Biochemist: The target is limonene-1,2-epoxide hydrolase from Actinomycetota.

Target sequence: MSSAPSPAATVDAFIAAICADDLERALTMVSDDVVYDNVPVGAVEGPDGIRQVLGGFLAPATGIDWVVHRQVAEGGTVMNERTDRFEMGGTWHELPVMGVFEVADGRITLWRDYFDMAPLQALLGGG

Starting nanobody, numbered sequentially: EVQLVESGGGLVQAGGSLRLSCVASGIILNEYVIAWYRQPPGNERDWVATIWGDVTMYADSVKGRFTVSRDNAKNTLYLQMNSLEPEDTATYYCWDAGNDIWGQGTLVTVSS

Predicted complex (target, then binder):
């Protein structure tokens, strides 16, 4: 058995940890120099960057249910289509996302999410 | 060392307005996800609003009444609270998610 899971398995475990509201476990699966890129907003680096952005965003959530509809992997690259569902204030919100991951040695080195900002603003913002 | 200091709380009648400030040191607010939370007397802290870059998010209970903004030159986050209701009575805190740092809070009391 390899000491490193496949890139697809790494991404599966990463998403599972986030859905379990266990960000610290998820962060064990990223590299120290990981790039977390929310394309409409901008990129941050490192596990602390992910904690700041994702942890800050999901902190008020009382439920996290990211549903992967399709996933493909080739070499160290994993791509998935998912709906990121999260419950805030008693209401479930949904954000369609396309994600790209690079994985090396069982650790995510790039996590790039493409999504439309306008639905996110309408769902969560004051508008 | 990261510090967040809230101010602007006070006593206000229902229907009134207040603007809270959160002054940060040790971080540059524009680069961080920062949130406002509130703790009503005898209750748990409740999420109020978050700012992440240009994205603002609000709890359903405050949407349309509260607005978050940021002044990068002063490294200060604001919470404009309009149409205040007695249930808005709470101690309000700002929170830096990345460092898990809270301010000491500022008390808002809304009288009926």
């Amino acid at each position: 058995m390899s000491s490193a899971p496949s890139p697809a398995a790494t991404v599966d475990a990463f998403i599972a940890a986030i859905c379990a509201d266990d960000l610290e476990r998820a962060l064990t699966m990223v590299s120290d120099d990981v790039v977390y890129d929310n394309v409409p907003v901008g990129a941050v680096e490192g596990p602390d960057g992910i904690r700041q952005v994702l942890g800050g965003f999901l902190a008020p959530a009382t439920g996290i249910d990211w549903v992967v509809h399709r996933q493909v992997a080739e070499g160290g690259t994993v791509m998935n289509e998912r709906t990121d569902r999260f419950e805030m204030g008693g209401t479930w919100h949904e954000l369609p996302v396309m994600g790209v991951f690079e994985v090396a040695d069982g650790r995510i080195t790039l996590w790039r999410d493409y999504f439309d900002m306008a639905p996110l603003q309408a769902l969560l913002g004051g508008g | 060392e990261v510090q967040l200091v809230e101010s602007g709380g006070g006593l206000v009648q229902a229907g009134g307005s207040l603007r809270l400030s959160c002054v940060a040191s040790g971080i540059i607010l524009n680069e961080y996800v920062i949130a406002w939370y509130r703790q009503p007397p005898g209750n748990e802290r409740d999420w109020v609003a978050t700012i992440w870059g240009d994205v603002t998010m609000y709890a359903d209970s405050v949407k349309g009444r509260f607005t978050v903004s940021r002044d990068n030159a002063k490294n200060t986050l604001y919470l404009q609270m309009n149409s205040l209701e007695p249930e808005d009575t709470a101690t309000y805190y700002c929170w830096d998610a990345g460092n898990d740092i809270w301010g000491q809070g500022t008390l808002v009391t809304v009288s009926s």

Structural biologist: Every structure and outcome here is a computed prediction, not a measurement.

Biochemist: Round one changes binder tyrosine 32 to threonine and threonine 56 to tyrosine. What happens?

Structural biologist: Predicted binding is essentially unchanged, so the starting design remains the reference. Binder position 32, in CDR1, loses its packing against target Gln52, while position 56, in CDR2, still only grazes the target. Binder Trp95 gains contact with target Gly56.

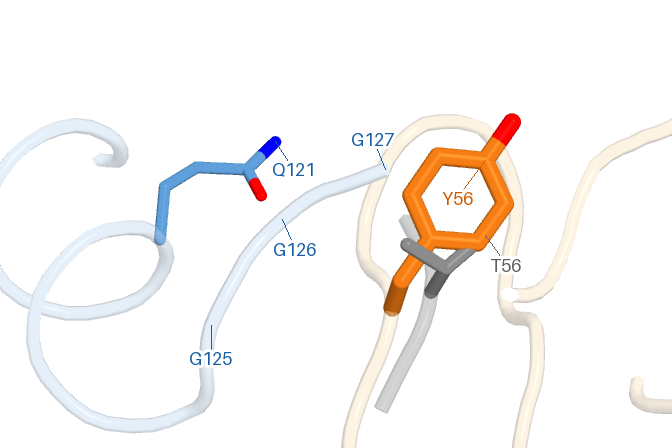
Threonine 56 to tyrosine near target Gln121 and Gly125, with the old side chain gray, the new orange and target residues blue. Each close-up shows one of several predicted models, with close polar atoms joined by dashes; only those that persist from model to model count as bonds in the text.

Biochemist: What about tyrosine 32 to phenylalanine with alanine 97 to leucine?

Structural biologist: The pair is predicted to diminish binding. No reliable pose emerges. Binder Ala97, in CDR3, lies beside the target helix carrying Gln52 and Gly56, where leucine may not fit.

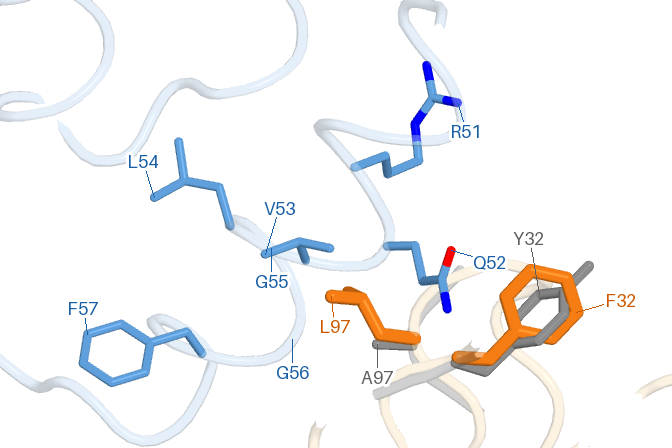
Alanine 97 to leucine and tyrosine 32 to phenylalanine, overlaid on the reference pose near target Gln52 and Gly56.

Biochemist: And tyrosine 32 to tryptophan with aspartate 54 to serine?

Structural biologist: The complex is predicted to be about as stable. One aromatic ring replaces another against target Gln52. Binder position 54 loses its faint contact with target Gln121, which binder Val55 now packs against.

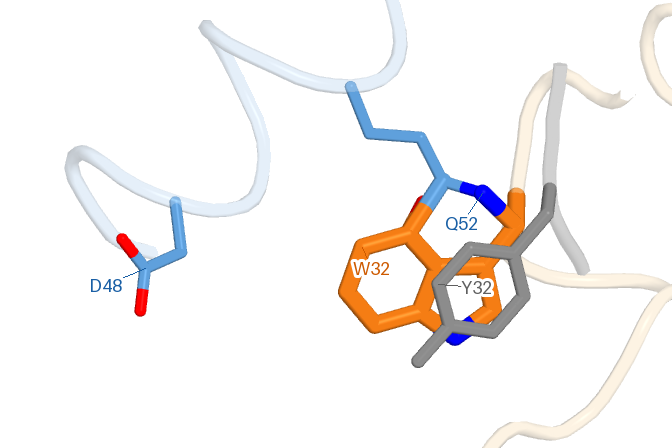
Tyrosine 32 to tryptophan near target Asp48 and Gln52.

Biochemist: Valine 55 to glutamine and threonine 56 to asparagine?

Structural biologist: These are predicted to destabilize the complex greatly. The pose becomes uncertain. Binder Val55 rests on target Met117 in the reference, and a polar amide may suit that hydrophobic neighbor poorly, though neither substitution appears alone.

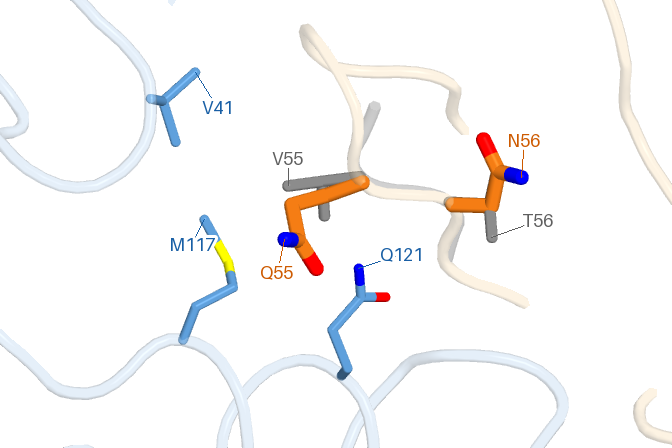
Valine 55 to glutamine and threonine 56 to asparagine, overlaid on the reference pose near target Met117 and Gln121.

Biochemist: How do valine 33 to tyrosine and glycine 98 to alanine fare?

Structural biologist: They are predicted to diminish binding. Binder Val33 nestles against target Gln52, Val53 and Gly56, and binder Gly98 skims the same helix. Either enlargement could crowd it, but the model gives no dependable placement.

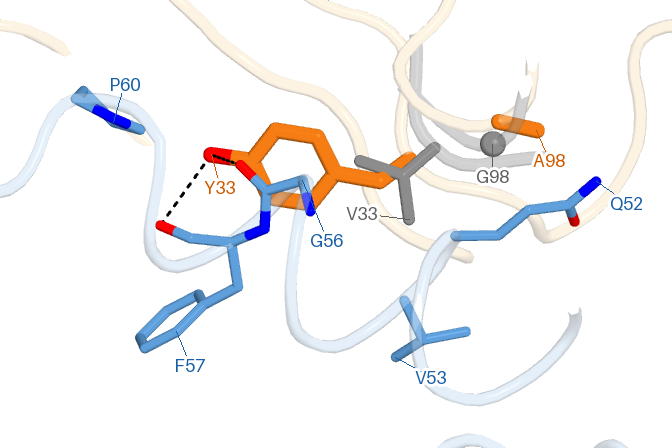
Valine 33 to tyrosine and glycine 98 to alanine near target Gln52, Val53 and Gly56.

Biochemist: Tyrosine 58 to arginine with glycine 98 to leucine?

Structural biologist: This combination is predicted to destabilize the complex. Binder Tyr58 lies against the target's Gly125 and Gly126 loop, and the variant has no convincing pose. Losing that ring or adding bulk at binder position 98 could be responsible.

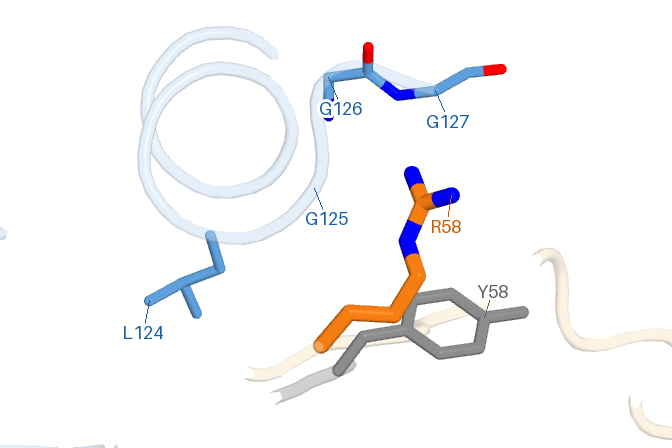
Tyrosine 58 to arginine near target Leu124, Gly125 and Gly126.

Biochemist: What follows from tyrosine 32 to histidine and tryptophan 52 to alanine?

Structural biologist: They are predicted to diminish binding sharply. Binder Trp52, in CDR2, covers target Asn38, Val41 and Val53. Alanine cannot span that largely hydrophobic patch, a plausible reason why no trustworthy pose remains.

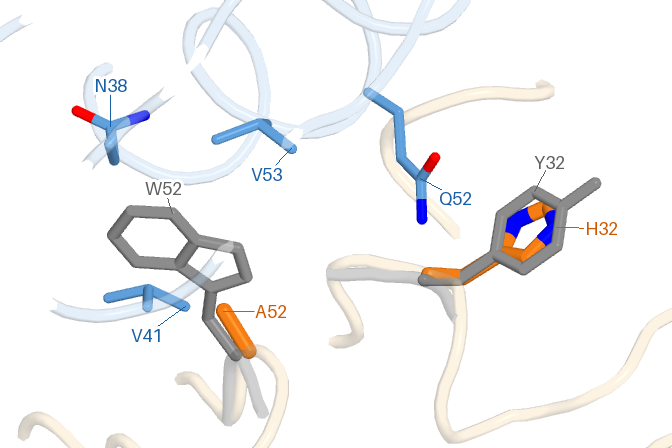
Tryptophan 52 to alanine and tyrosine 32 to histidine, overlaid on the reference pose near target Val41, Gln52 and Val53.

Biochemist: Methionine 57 to isoleucine and alanine 97 to phenylalanine?

Structural biologist: Together they are predicted to destabilize the complex. Binder Met57 contacts target Phe57 and Leu124, whereas the variant's placement is unresolved. Isoleucine keeps the hydrophobic character, so I suspect the added bulk at binder position 97.

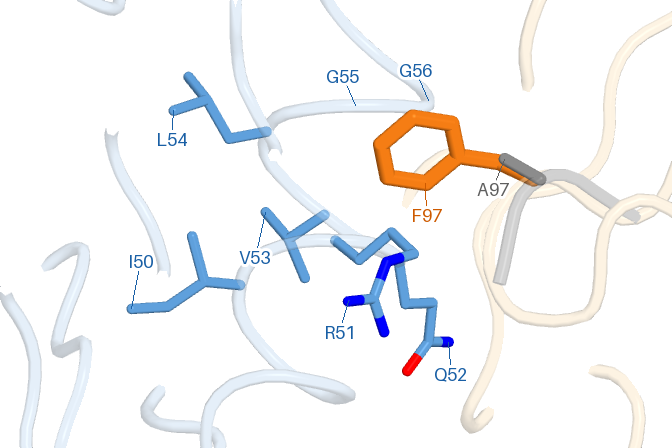
Alanine 97 to phenylalanine, overlaid on the reference pose near target Gln52 and Gly56.

Biochemist: Glutamate 31 to leucine with tyrosine 32 to asparagine?

Structural biologist: Predicted binding hardly moves. Binder position 31 loses a backbone hydrogen bond to target Gln52, and position 32 now only brushes that residue, while binder Trp95 picks up target Gly56. Those CDR1 contacts seem dispensable.

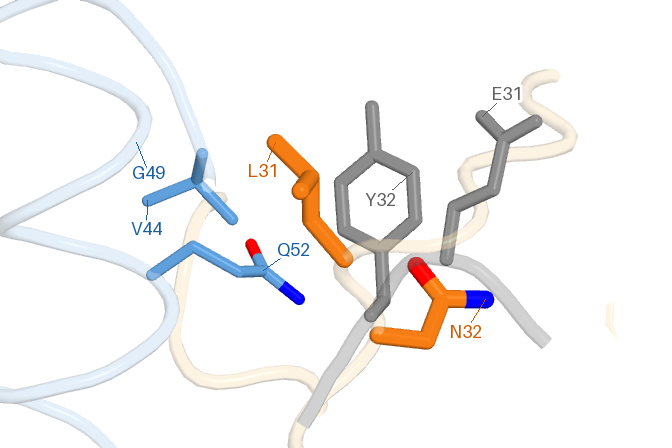
Glutamate 31 to leucine and tyrosine 32 to asparagine near target Gly49 and Gln52.

Biochemist: Tyrosine 32 to glycine and tyrosine 58 to isoleucine?

Structural biologist: The predicted stability is about the same. Binder Gly32 scarcely reaches target Gln52. Binder position 58 trades packing on the target's glycines for a main-chain hydrogen bond with target Leu124, so neither ring appears essential.

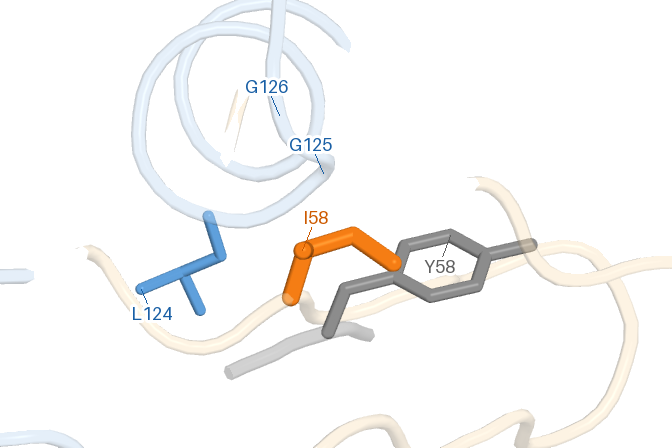
Tyrosine 58 to isoleucine near target Leu124, Gly125 and Gly126.

Biochemist: Methionine 57 to glutamate with glycine 98 to arginine?

Structural biologist: These are predicted to destabilize the complex severely. No credible pose is found. A carboxylate would be costly to bury against target Phe57 and Leu124, and arginine may also crowd the helix.

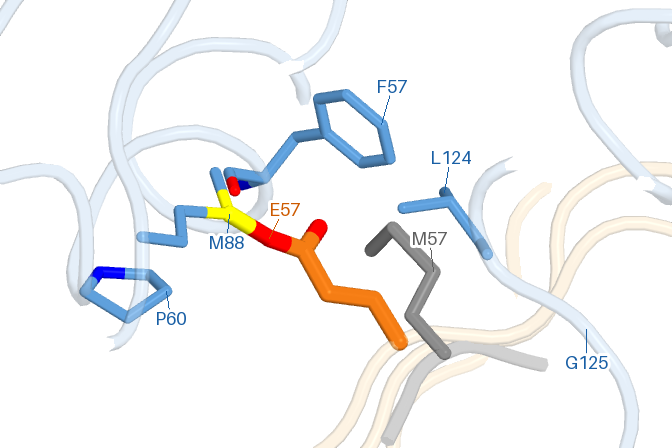
Methionine 57 to glutamate near target Phe57, Met88 and Leu124.

Biochemist: Isoleucine 34 to leucine and methionine 57 to tyrosine?

Structural biologist: The pair is predicted to boost binding greatly, and becomes the reference. Binder Tyr57 keeps methionine's contacts with target Phe57 and Leu124, reaches target Met88 and hydrogen-bonds to the backbone of target Phe57. A ring with a polar tip seems well suited there.

Binder Trp52 also gains target Phe115, and binder Thr56 and Asp96 form hydrogen bonds with target Gln121 and Gln52, respectively. Binder position 34 has no persistent target contact before or after, but could contribute indirectly.

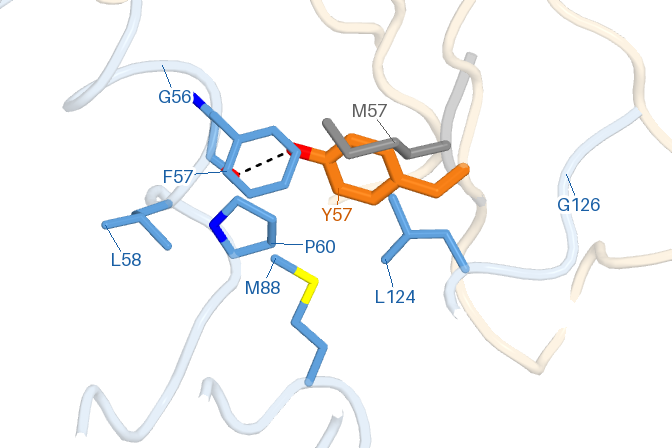
Methionine 57 to tyrosine near target Phe57, Met88 and Leu124.

Biochemist: On that background, isoleucine 28 to lysine and glycine 53 to lysine?

Structural biologist: They are predicted to diminish binding greatly, so neither is kept. Binder position 28 stays clear of the target, and binder Lys53 packs on target Val41, which glycine only grazed. Despite gains elsewhere, binder Trp52 loses target Asn38 and Phe115, and binder Asp96 loses its hydrogen bond.

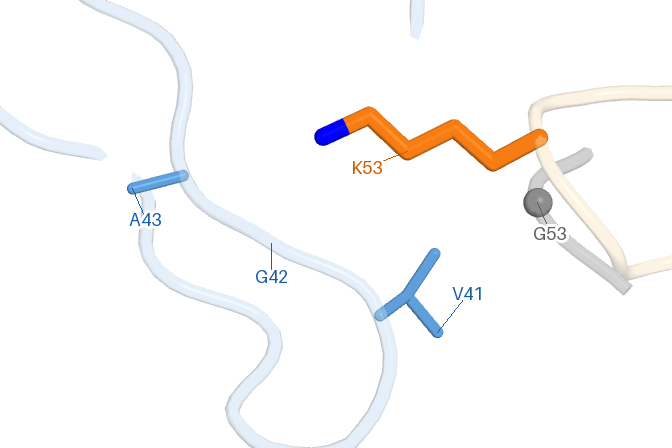
Glycine 53 to lysine near target Val41, Gly42 and Ala43.

Biochemist: What about glycine 53 to lysine with tyrosine 57 to isoleucine?

Structural biologist: This pair is predicted to stabilize the complex greatly, and becomes the reference, retaining Leu34. The pose shifts. Binder Lys53 meets target Val41, presumably through its hydrocarbon stem. Binder Ile57 gives up tyrosine's hydrogen bond and target Met88 but keeps target Phe57 and Leu124. Binder Trp47 now reaches target Met88, and binder Thr50 reaches target Phe57.

The previous round's Trp52 and Asp96 losses recur, so they cannot alone explain its outcome. Both substitutions appeared earlier in less favorable pairs, suggesting that their value depends on context.

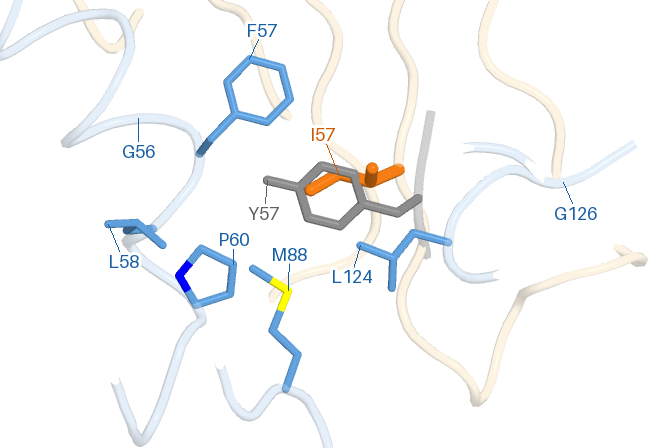
Tyrosine 57 to isoleucine near target Phe57, Met88 and Leu124.

Biochemist: Tryptophan 52 to tyrosine with asparagine 99 to glutamate?

Structural biologist: Predicted binding stays level, and the reference stands. Binder Tyr52 keeps target Val41, Val53 and Phe57 but loses target Gly42 and Val44, so a smaller ring seems sufficient. Binder position 99 remains off the interface, while binder Asp60 gains a hydrogen bond to target Thr91.

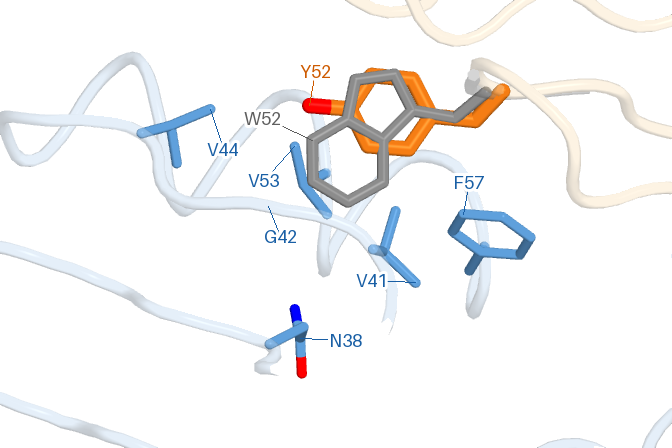
Tryptophan 52 to tyrosine near target Val41, Val53 and Phe57.

Biochemist: And tryptophan 52 to tyrosine with threonine 56 to isoleucine?

Structural biologist: Predicted stability barely changes, so neither is carried forward. Binder Tyr52 makes the same contacts as before. Binder position 56 loses its backbone hydrogen bond to target Gln121, and binder Lys53 leaves target Val41, at little apparent cost.

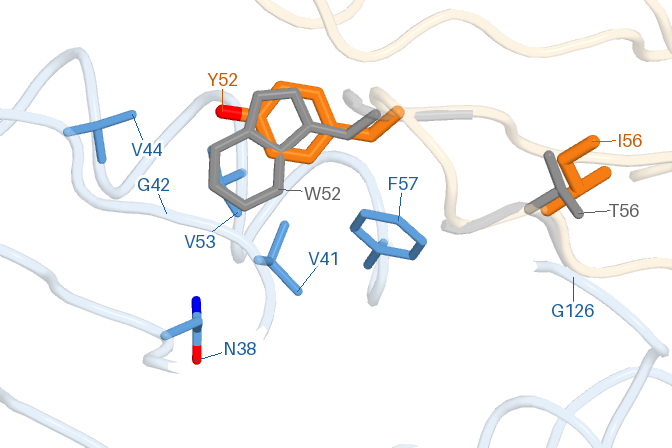
Tryptophan 52 to tyrosine and threonine 56 to isoleucine, with target Val41, Phe57 and Gly126.

Biochemist: Which design is best overall?

Structural biologist: The one from round fourteen, carrying isoleucine 34 to leucine, glycine 53 to lysine and methionine 57 to isoleucine. It has a confidently modelled interface and is predicted to bind far better than the start.

Final sequence: EVQLVESGGGLVQAGGSLRLSCVASGIILNEYVLAWYRQPPGNERDWVATIWKDVTIYADSVKGRFTVSRDNAKNTLYLQMNSLEPEDTATYYCWDAGNDIWGQGTLVTVSS

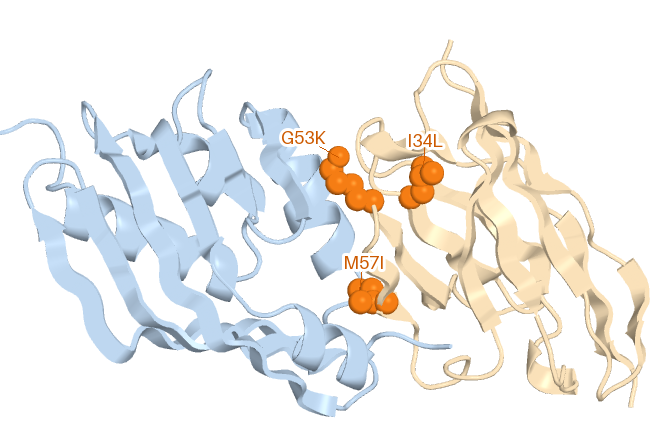
The final complex, with the target pale blue, the binder pale orange and side chains differing from the start as orange spheres.

Biochemist: What does this target want from a binder?

Structural biologist: The predictions favor hydrophobic coverage around target Phe57, largely from CDR2. That means an aromatic ring at binder position 52 over target Val41 and Val53, valine at 55 against target Met117, and isoleucine or tyrosine at 57, depending on context, against target Phe57 and Leu124. Binder Val33 and Trp95 lie along the target's Gln52 helix, with framework Trp47 on target Pro60 and Met88. Binder position 32 tolerates varied side chains, and Lys53 is favored only in combination.

Since all substitutions come in pairs, the warnings are inferences. The predictions disfavor alanine at binder position 52, glutamine at 55, glutamate at 57, and larger side chains at 33, 97 and 98, where the target helix appears to leave little room.